# Fitting a nanobody to a chagasin domain

The binder covers a stretch of β-strands and neighbouring loops, where acidic side chains lie beside valines and aromatic rings. This surface belongs to a proteinase inhibitor I42 chagasin domain-containing protein from the Asgard group.

Target: MKPPTELIDVEWKTESEREFRVGDVFRLRFHRHGSVGEDAEVEVSDTEVISHEQTETKYLHPERMKPGWSGGDAERGYWTFKAKKPGTATITVRVLFRFEVESEHQVEITVVE

Starting nanobody: ELQLVESGGGLVQAGGSLTVSCAASGFVVSIDSSGWSRQAPGKERELVAAISSDGITDYADTVKGRFTISRDNAKNTLYLQMNSLKPEDTAMYYCAAIAWIPIGRSAALRTYWGQGTQVTVSG

Predicted starting complex, target first:
């Protein structure tokens, strides 16, 4: 049995394509401040090629833990995906501002044996 | 599509308690997170409480210790128990859910909002 694959971040704001092998696990970082309409949405074009495995959410601004800081409700998270079958799928991330889509980013994922 | 319907709002006196509920209907693959936001007249909508798929909760500082968010996955219902209510808690309360929705071979993570339920705290 091979050791677990190190988690790999896809920088979807700057990358337009990536290649993985079947079994690889990767993640996309997102920022959410939903009460003010700052959010991100994600779409996977083919769930037979790539599956969503987990969503993790953490506080944004760790300095909120310091004396004198009062925090907001912003959060940071990761969507974790797994490459399941050889093929091509597109991950689309839509960034929202004030509850409307502000930008759209696509990453073409190629999965090989 | 996923639909969210809030209920349980109403008029309550300061110091009182109220539970608001949010029922989800429609087909989803999974719910990533859900929560409650509120909007008072003349103010921006603000997050009140959120709960992630792994059960991590978060609260606005103004409600910590007084409000409790919980989820009943068997009933697809989100709750907000509000205790020690103050007039400043008066607002329209909105339920939100971030869910994976199947679209043919694809899937999308989308944010859904309810229509809101009014909570009014007098006194």
């Amino acid at each position: 049995m091979k050791p677990p694959t190190e988690l790999i971040d896809v920088e979807w704001k700057t990358e337009s394509e990536r290649e993985f092998r079947v079994g690889d696990v990767f993640r996309l970082r997102f920022h959410r401040h939903g009460s003010v309409g700052e959010d991100a949405e994600v779409e996977v074009s083919d769930t037979e090629v790539i599956s969503h495995e987990q969503t993790e959410t953490k506080y944004l601004h760790p300095e909120r833990m310091k004396p004198g800081w009062s925090g907001g409700d912003a959060e940071r998270g990761y969507w974790t995906f797994k490459a399941k079958k050889p093929g091509t799928a597109t991950i689309t991330v839509r960034v929202l501002f004030r509850f409307e889509v502000e930008s759209e980013h696509q990453v073409e994922i190629t999965v090989v044996e | 599509e996923l639909q969210l319907v809030e209920s349980g709002g109403g008029l309550v006196q300061a110091g009182g308690s109220l539970t608001v509920s949010c029922a989800a209907s429609g087909f989803v693959v999974s719910i990533d997170s859900s929560g409650w936001s509120r909007q008072a007249p003349g103010k921006e909508r603000e997050l009140v409480a959120a709960i992630s798929s792994d059960g991590i909760t978060d609260y606005a500082d103004t409600v910590k210790g007084r409000f409790t968010i919980s989820r009943d996955n068997a009933k697809n219902t989100l709750y907000l128990q509000m205790n020690s209510l103050k007039p400043e808690d008066t607002a329209m309360y909105y339920c939100a859910a971030i869910a994976w929705i199947p679209i043919g071979r694809s899937a999308a993570l989308r944010t859904y909002w309810g229509q809101g339920t009014q909570v009014t705290v007098s006194g």

All structures, and all verdicts on whether binding rises, falls or holds, are computed rather than measured. Numbering is sequential along each chain, with no antibody scheme. Each candidate is built on and compared with the current lead, initially the starting nanobody.

## T111Y

Problem: Would dropping T111Y mean missing a better binder?

Solution: No, predicted binding declines sharply. In CDR3, Thr111 hydrogen-bonds to target Asp39 and, through its backbone, Glu41. Tyrosine gives no reliable pose, perhaps because its ring cannot fit this short-range polar contact.

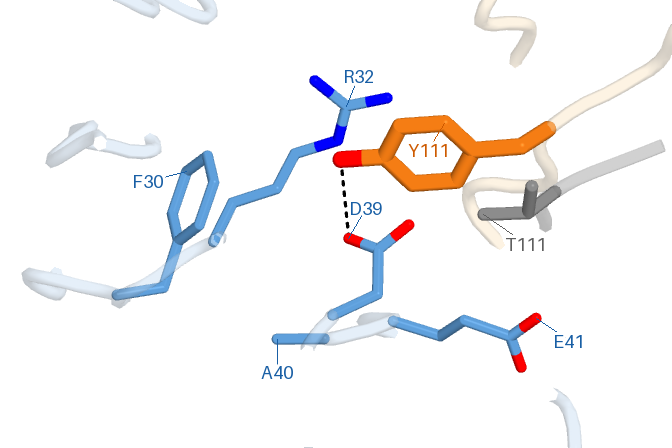
T111Y near target Asp39 and Glu41, with the old side chain gray, the new one orange and target residues blue. These views use one predicted model apiece and draw its polar contacts as dashes; the text counts only contacts that most of the models share.

## S106K and L109P

Problem: How does S106K with L109P look for binding?

Solution: Very poor; the model finds no convincing complex. Ser106 rests against target Ser45, while Leu109 contacts target Val42 and Trp79 and pairs with Val42's backbone. Proline probably disrupts that pairing, though neither mutation is tested alone.

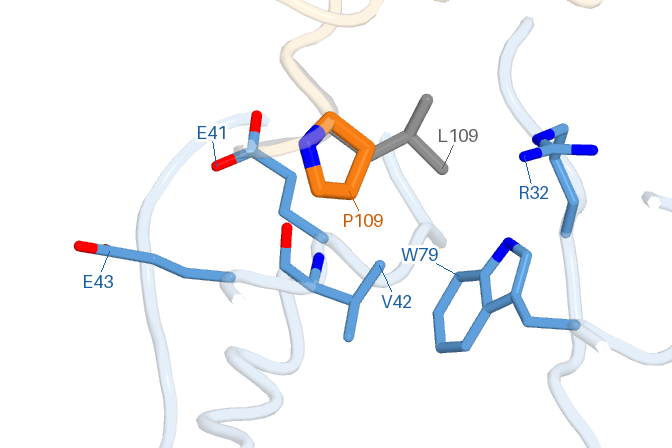
L109P overlaid on the earlier pose, near target Val42 and Trp79.

## R110H

Problem: Is binding diminished in the R110H candidate?

Solution: Yes, predicted binding falls, and the pose becomes uncertain. CDR3's Arg110 forms a salt bridge with target Glu43, despite lying near positive target Arg94. Shorter, mostly neutral histidine probably cannot replace that bridge.

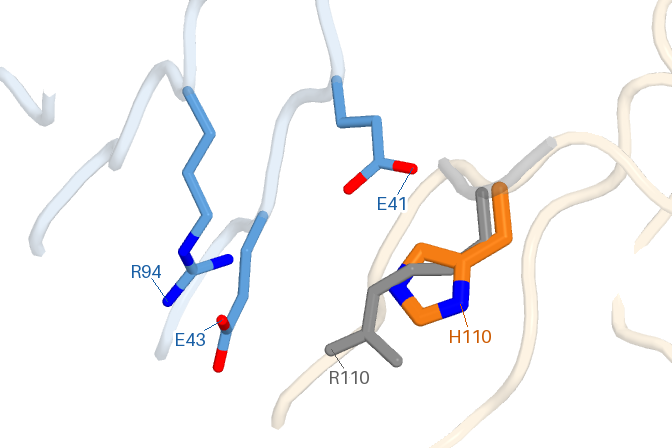
R110H with target Glu41, Glu43 and Arg94.

## R110G

Problem: Is binding preserved, improved or reduced following R110G?

Solution: Greatly reduced in the prediction, with no dependable pose. Glycine removes the side chain that reaches target Glu43 and may also loosen CDR3, which could explain why it fares worse than histidine.

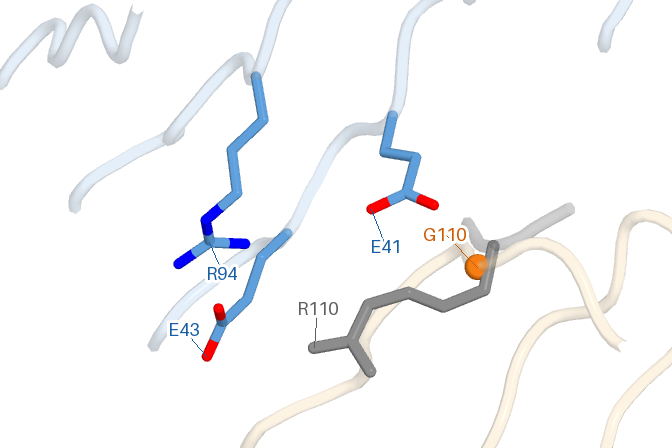
R110G with target Glu41, Glu43 and Arg94.

## D58L

Problem: The D58L candidate and the current lead bind about equally. True or false?

Solution: False; it is predicted to bind better and becomes the current lead. Both side chains at this CDR2 position lie against target Tyr59, and the pose shifts. Leucine plausibly suits an aromatic ring better than charged aspartate does.

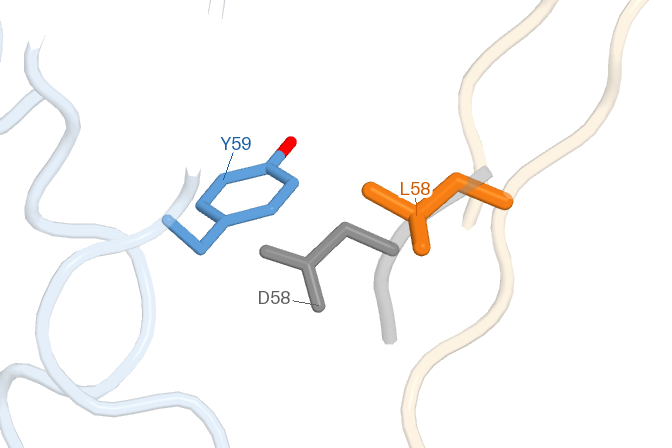
D58L beside target Tyr59.

## L58E

Problem: Would leaving out L58E sacrifice a better binder?

Solution: No, expected binding drops steeply. Leu58's contact with target Tyr59 gives way to an uncertain pose. Both acidic residues trail leucine here, suggesting a cost to burying negative charge.

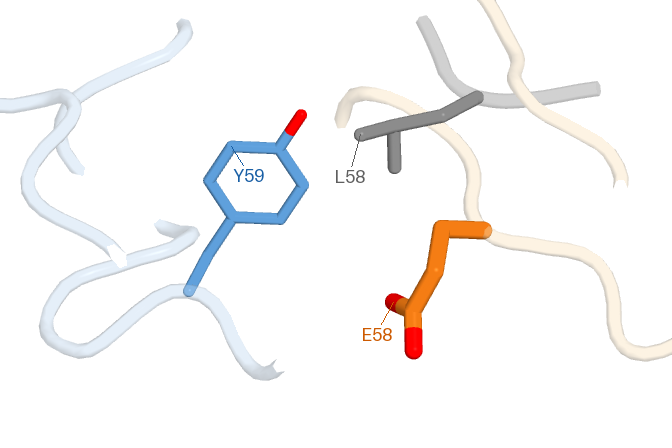
L58E beside target Tyr59.

## A108R

Problem: How does A108R look for binding?

Solution: Promising: predicted binding improves, and A108R joins D58L in the current lead. Arginine keeps alanine's contact between CDR3 and target Glu43 and adds a salt bridge, the likely gain. Target Arg94 now lies near binder Arg108 instead of Arg110.

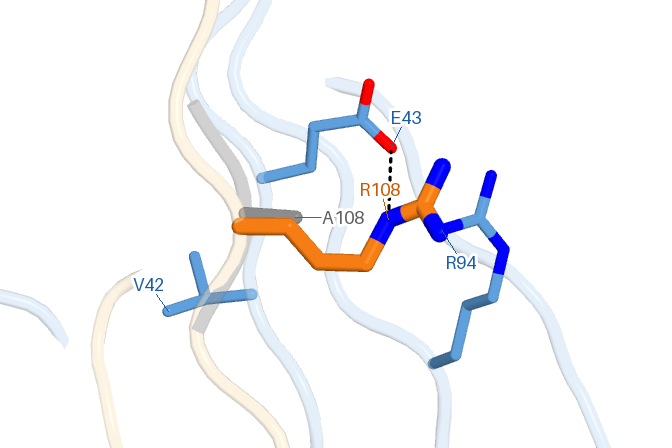
A108R with target Val42, Glu43 and Arg94.

## D32N and R110N

Problem: Do D32N and R110N together diminish binding?

Solution: Yes, severely in the model, which cannot place the binder reliably. CDR1's Asp32 hydrogen-bonds to target Thr55, and Arg110 by now forms a salt bridge with target Glu41. Both lose their charge, and either loss could matter.

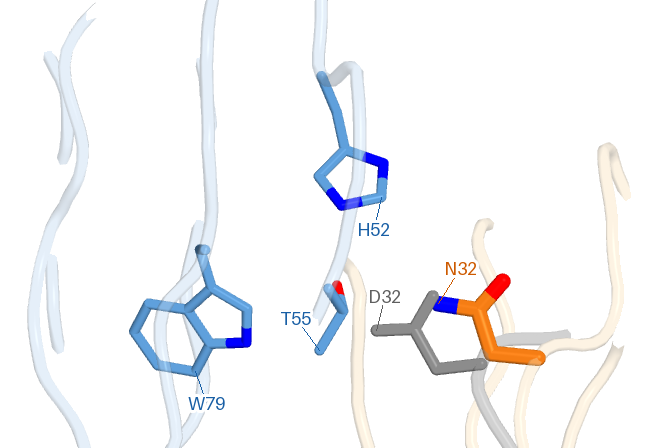
D32N overlaid on the earlier pose, near target His52, Thr55 and Trp79.

## Y59R

Problem: Does Y59R preserve, improve or reduce binding?

Solution: Predicted binding is roughly preserved, and the mutation is not kept. The binder's own Tyr59, in CDR2, only grazes target Met65, and arginine finds no lasting partner, so little appears to be at stake.

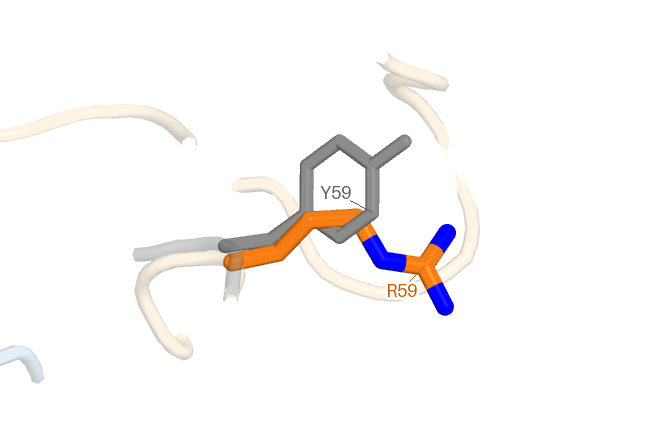
Y59R, with no target residue close enough to draw.

## L109I

Problem: L109I leaves binding about unchanged. True or false?

Solution: False; computed binding is much weaker. Isoleucine keeps leucine's contacts with target Val42 and Trp79 and adds target His52, but binder Trp100 loses touch with Val42. Branching nearer the backbone may disturb their shared packing.

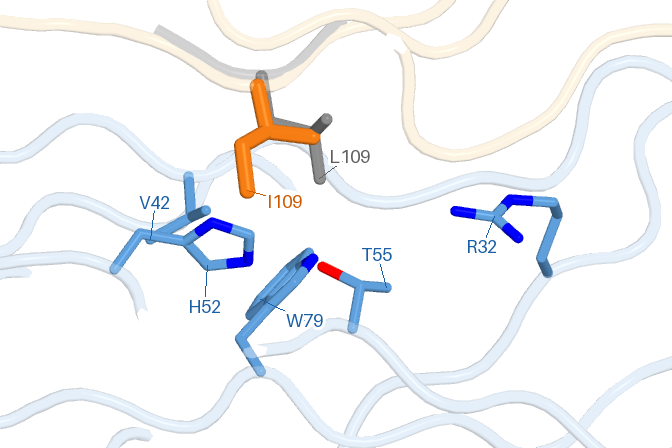
L109I among target Val42, His52 and Trp79.

## L58E and R108P

Problem: Would discarding L58E with R108P mean overlooking an improvement?

Solution: No, predicted binding is far worse, with no trustworthy pose. Glutamate replaces the leucine against target Tyr59, while proline removes the salt bridge to target Glu43. L58E is already harmful alone, so proline's share is unknown.

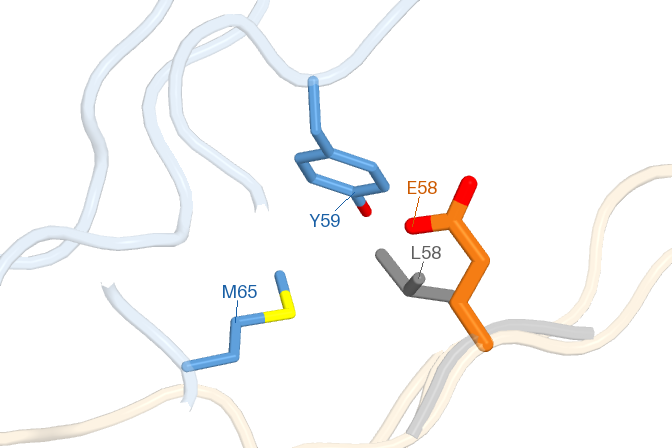
L58E overlaid on the earlier pose, near target Tyr59 and Met65.

## W100Y

Problem: What is the binding outlook for W100Y?

Solution: Poor; modelled binding deteriorates greatly. CDR3's Trp100 nestles against target Val42, His52 and Phe81 and hydrogen-bonds to His52. Tyrosine, in a different pose, merely brushes target Arg32 and Asp39. Its smaller ring probably cannot fill tryptophan's place.

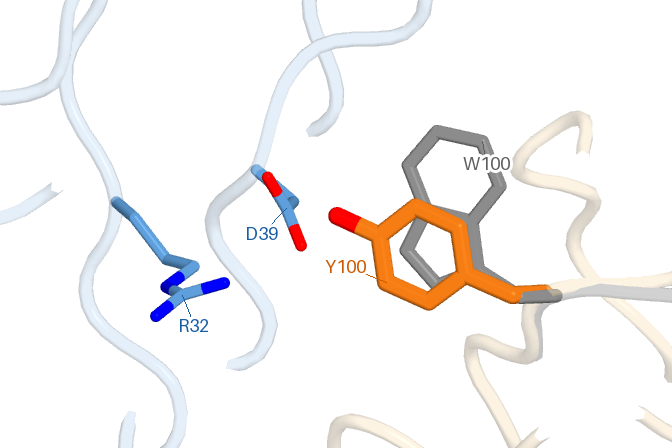
W100Y near target Arg32 and Asp39, with the old binder overlaid on the new pose.

## S106R and R110K

Problem: Is binding diminished with S106R and R110K?

Solution: No, predicted binding is enhanced, and both enter the current lead. Arg106 keeps serine's contact with target Ser45 and adds a salt bridge to target Glu43, which binder Arg108 now only skims. Lys110 touches target Glu41 without arginine's bridge. Binder Leu58 gains target Pro62, and binder Trp100 gains target Trp79. Neither mutation can take sole credit.

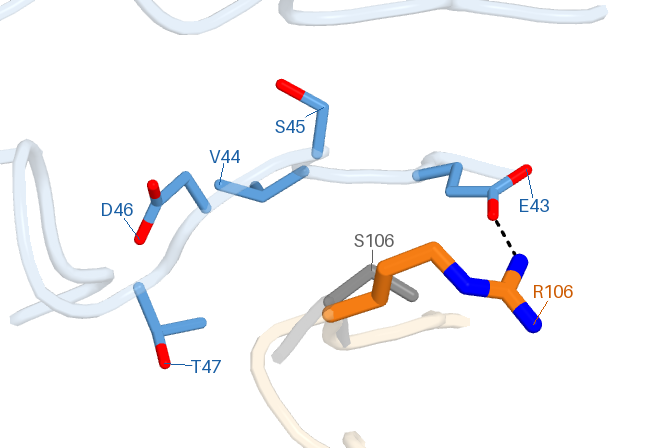
S106R near target Glu43 and Ser45.

## R106K and R108Q

Problem: Is binding preserved, improved or reduced after R106K and R108Q?

Solution: Heavily reduced in the prediction, leaving the pose unresolved. Lysine may not reproduce Arg106's bridge to target Glu43, and glutamine removes a nearby positive charge, although Arg108 makes little direct contact. Their effects cannot be separated.

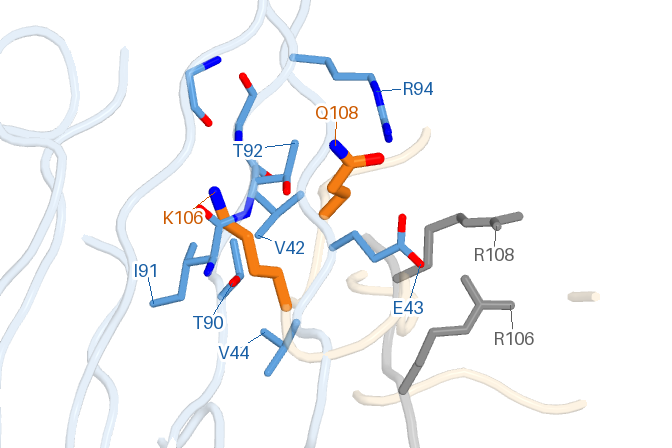
R106K and R108Q overlaid on the earlier pose, near target Val42, Glu43 and Arg94.

## S33T

Problem: The S33T candidate binds about as well as the current lead. True or false?

Solution: False; it is expected to bind far worse. Neither residue at this CDR1 position steadily touches the target, so local contacts offer no explanation. Elsewhere, binder Leu47, Leu58 and Asp61 lose interactions with target Asp73, Pro62 and Met65, respectively. New salt bridges to target Arg98 and Glu43 apparently do not compensate.

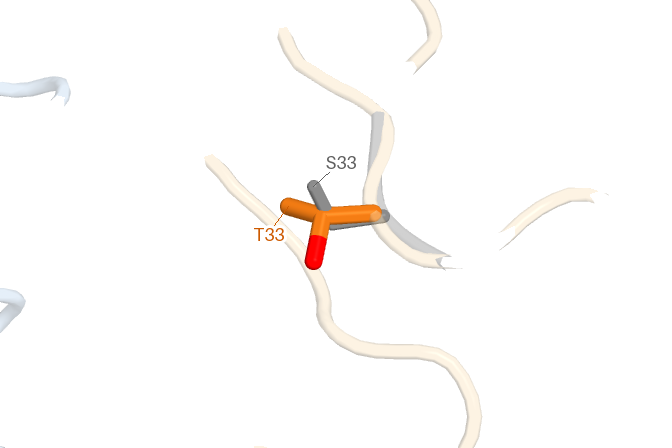
S33T, with the old binder overlaid on the new pose and no target residue close enough to draw.

## R106Y and L109F

Problem: Would skipping R106Y with L109F mean missing a better binder?

Solution: No, computed binding falls a long way. Tyr106 still touches target Ser45 but loses the bridge to target Glu43. Phe109 keeps leucine's contacts and reaches target Thr55, which binder Asp32 no longer holds. Lost charge, crowding or both may outweigh new contacts with target Phe99 and Asp46.

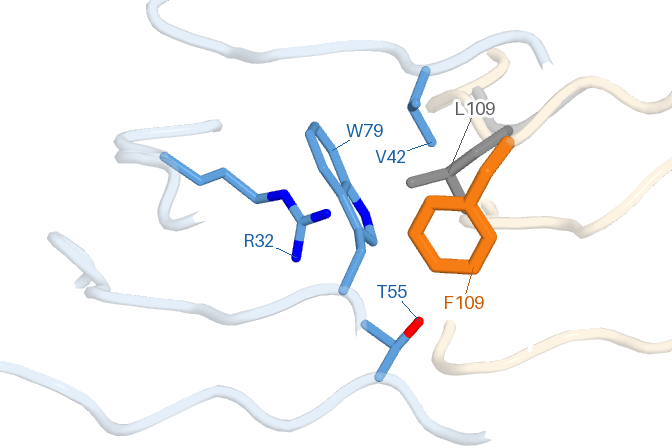
L109F among target Val42, Thr55 and Trp79.

## I98Q

Problem: How does I98Q look for binding?

Solution: Poor; predicted binding weakens greatly. CDR3's Ile98 leans on target Arg32, whereas glutamine hydrogen-bonds to it and to target Ala40's backbone. Packing is lost elsewhere, at target Pro62, Trp79 and Glu43. The new bonds may not repay that loss and the cost of burying an amide.

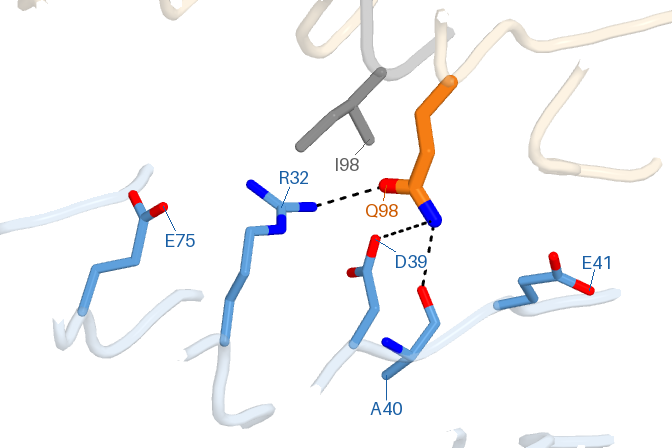
I98Q near target Arg32 and Ala40.

## D58L, S106R, A108R and R110K

The best design overall carries these four mutations and is predicted to bind far better than the start, with a confidently modelled interface.

Final nanobody: ELQLVESGGGLVQAGGSLTVSCAASGFVVSIDSSGWSRQAPGKERELVAAISSDGITLYADTVKGRFTISRDNAKNTLYLQMNSLKPEDTAMYYCAAIAWIPIGRRARLKTYWGQGTQVTVSG

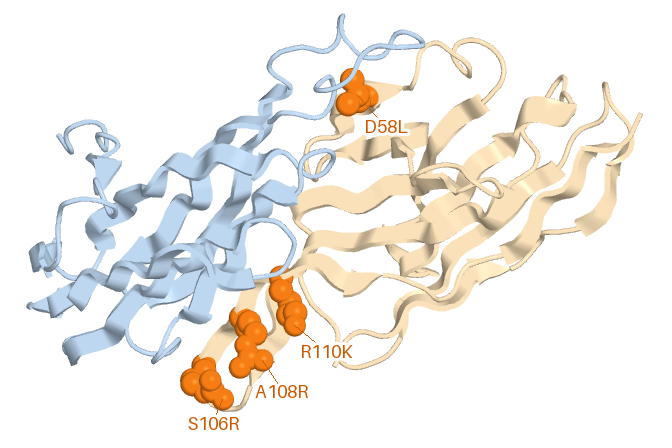
The final complex, with the target pale blue, the binder pale orange and the mutated side chains as orange spheres.

## What this target wants

The predictions favor a CDR3 that pairs backbones with target Val42, Val44 and Thr47 and packs precisely: binder Trp100 and Leu109 against target Val42 and Trp79, and binder Ile98 against target Arg32. In CDR2, they favor nonpolar Leu58 against target Tyr59.

Around this core, they favor positive side chains facing the acids: binder Arg105 by target Asp46 and Glu48, binder Arg106 and Arg108 near target Glu43, and lysine or arginine at binder position 110 by target Glu41. Short polar binder residues Asp32 and Thr111 supply hydrogen bonds to target Thr55 and Asp39.

In the binder, the predictions disfavor acid at 58, histidine or glycine at 110, tyrosine at 111 and glutamine at 98. Even the conservative-looking L109I, W100Y and S33T are predicted to be costly.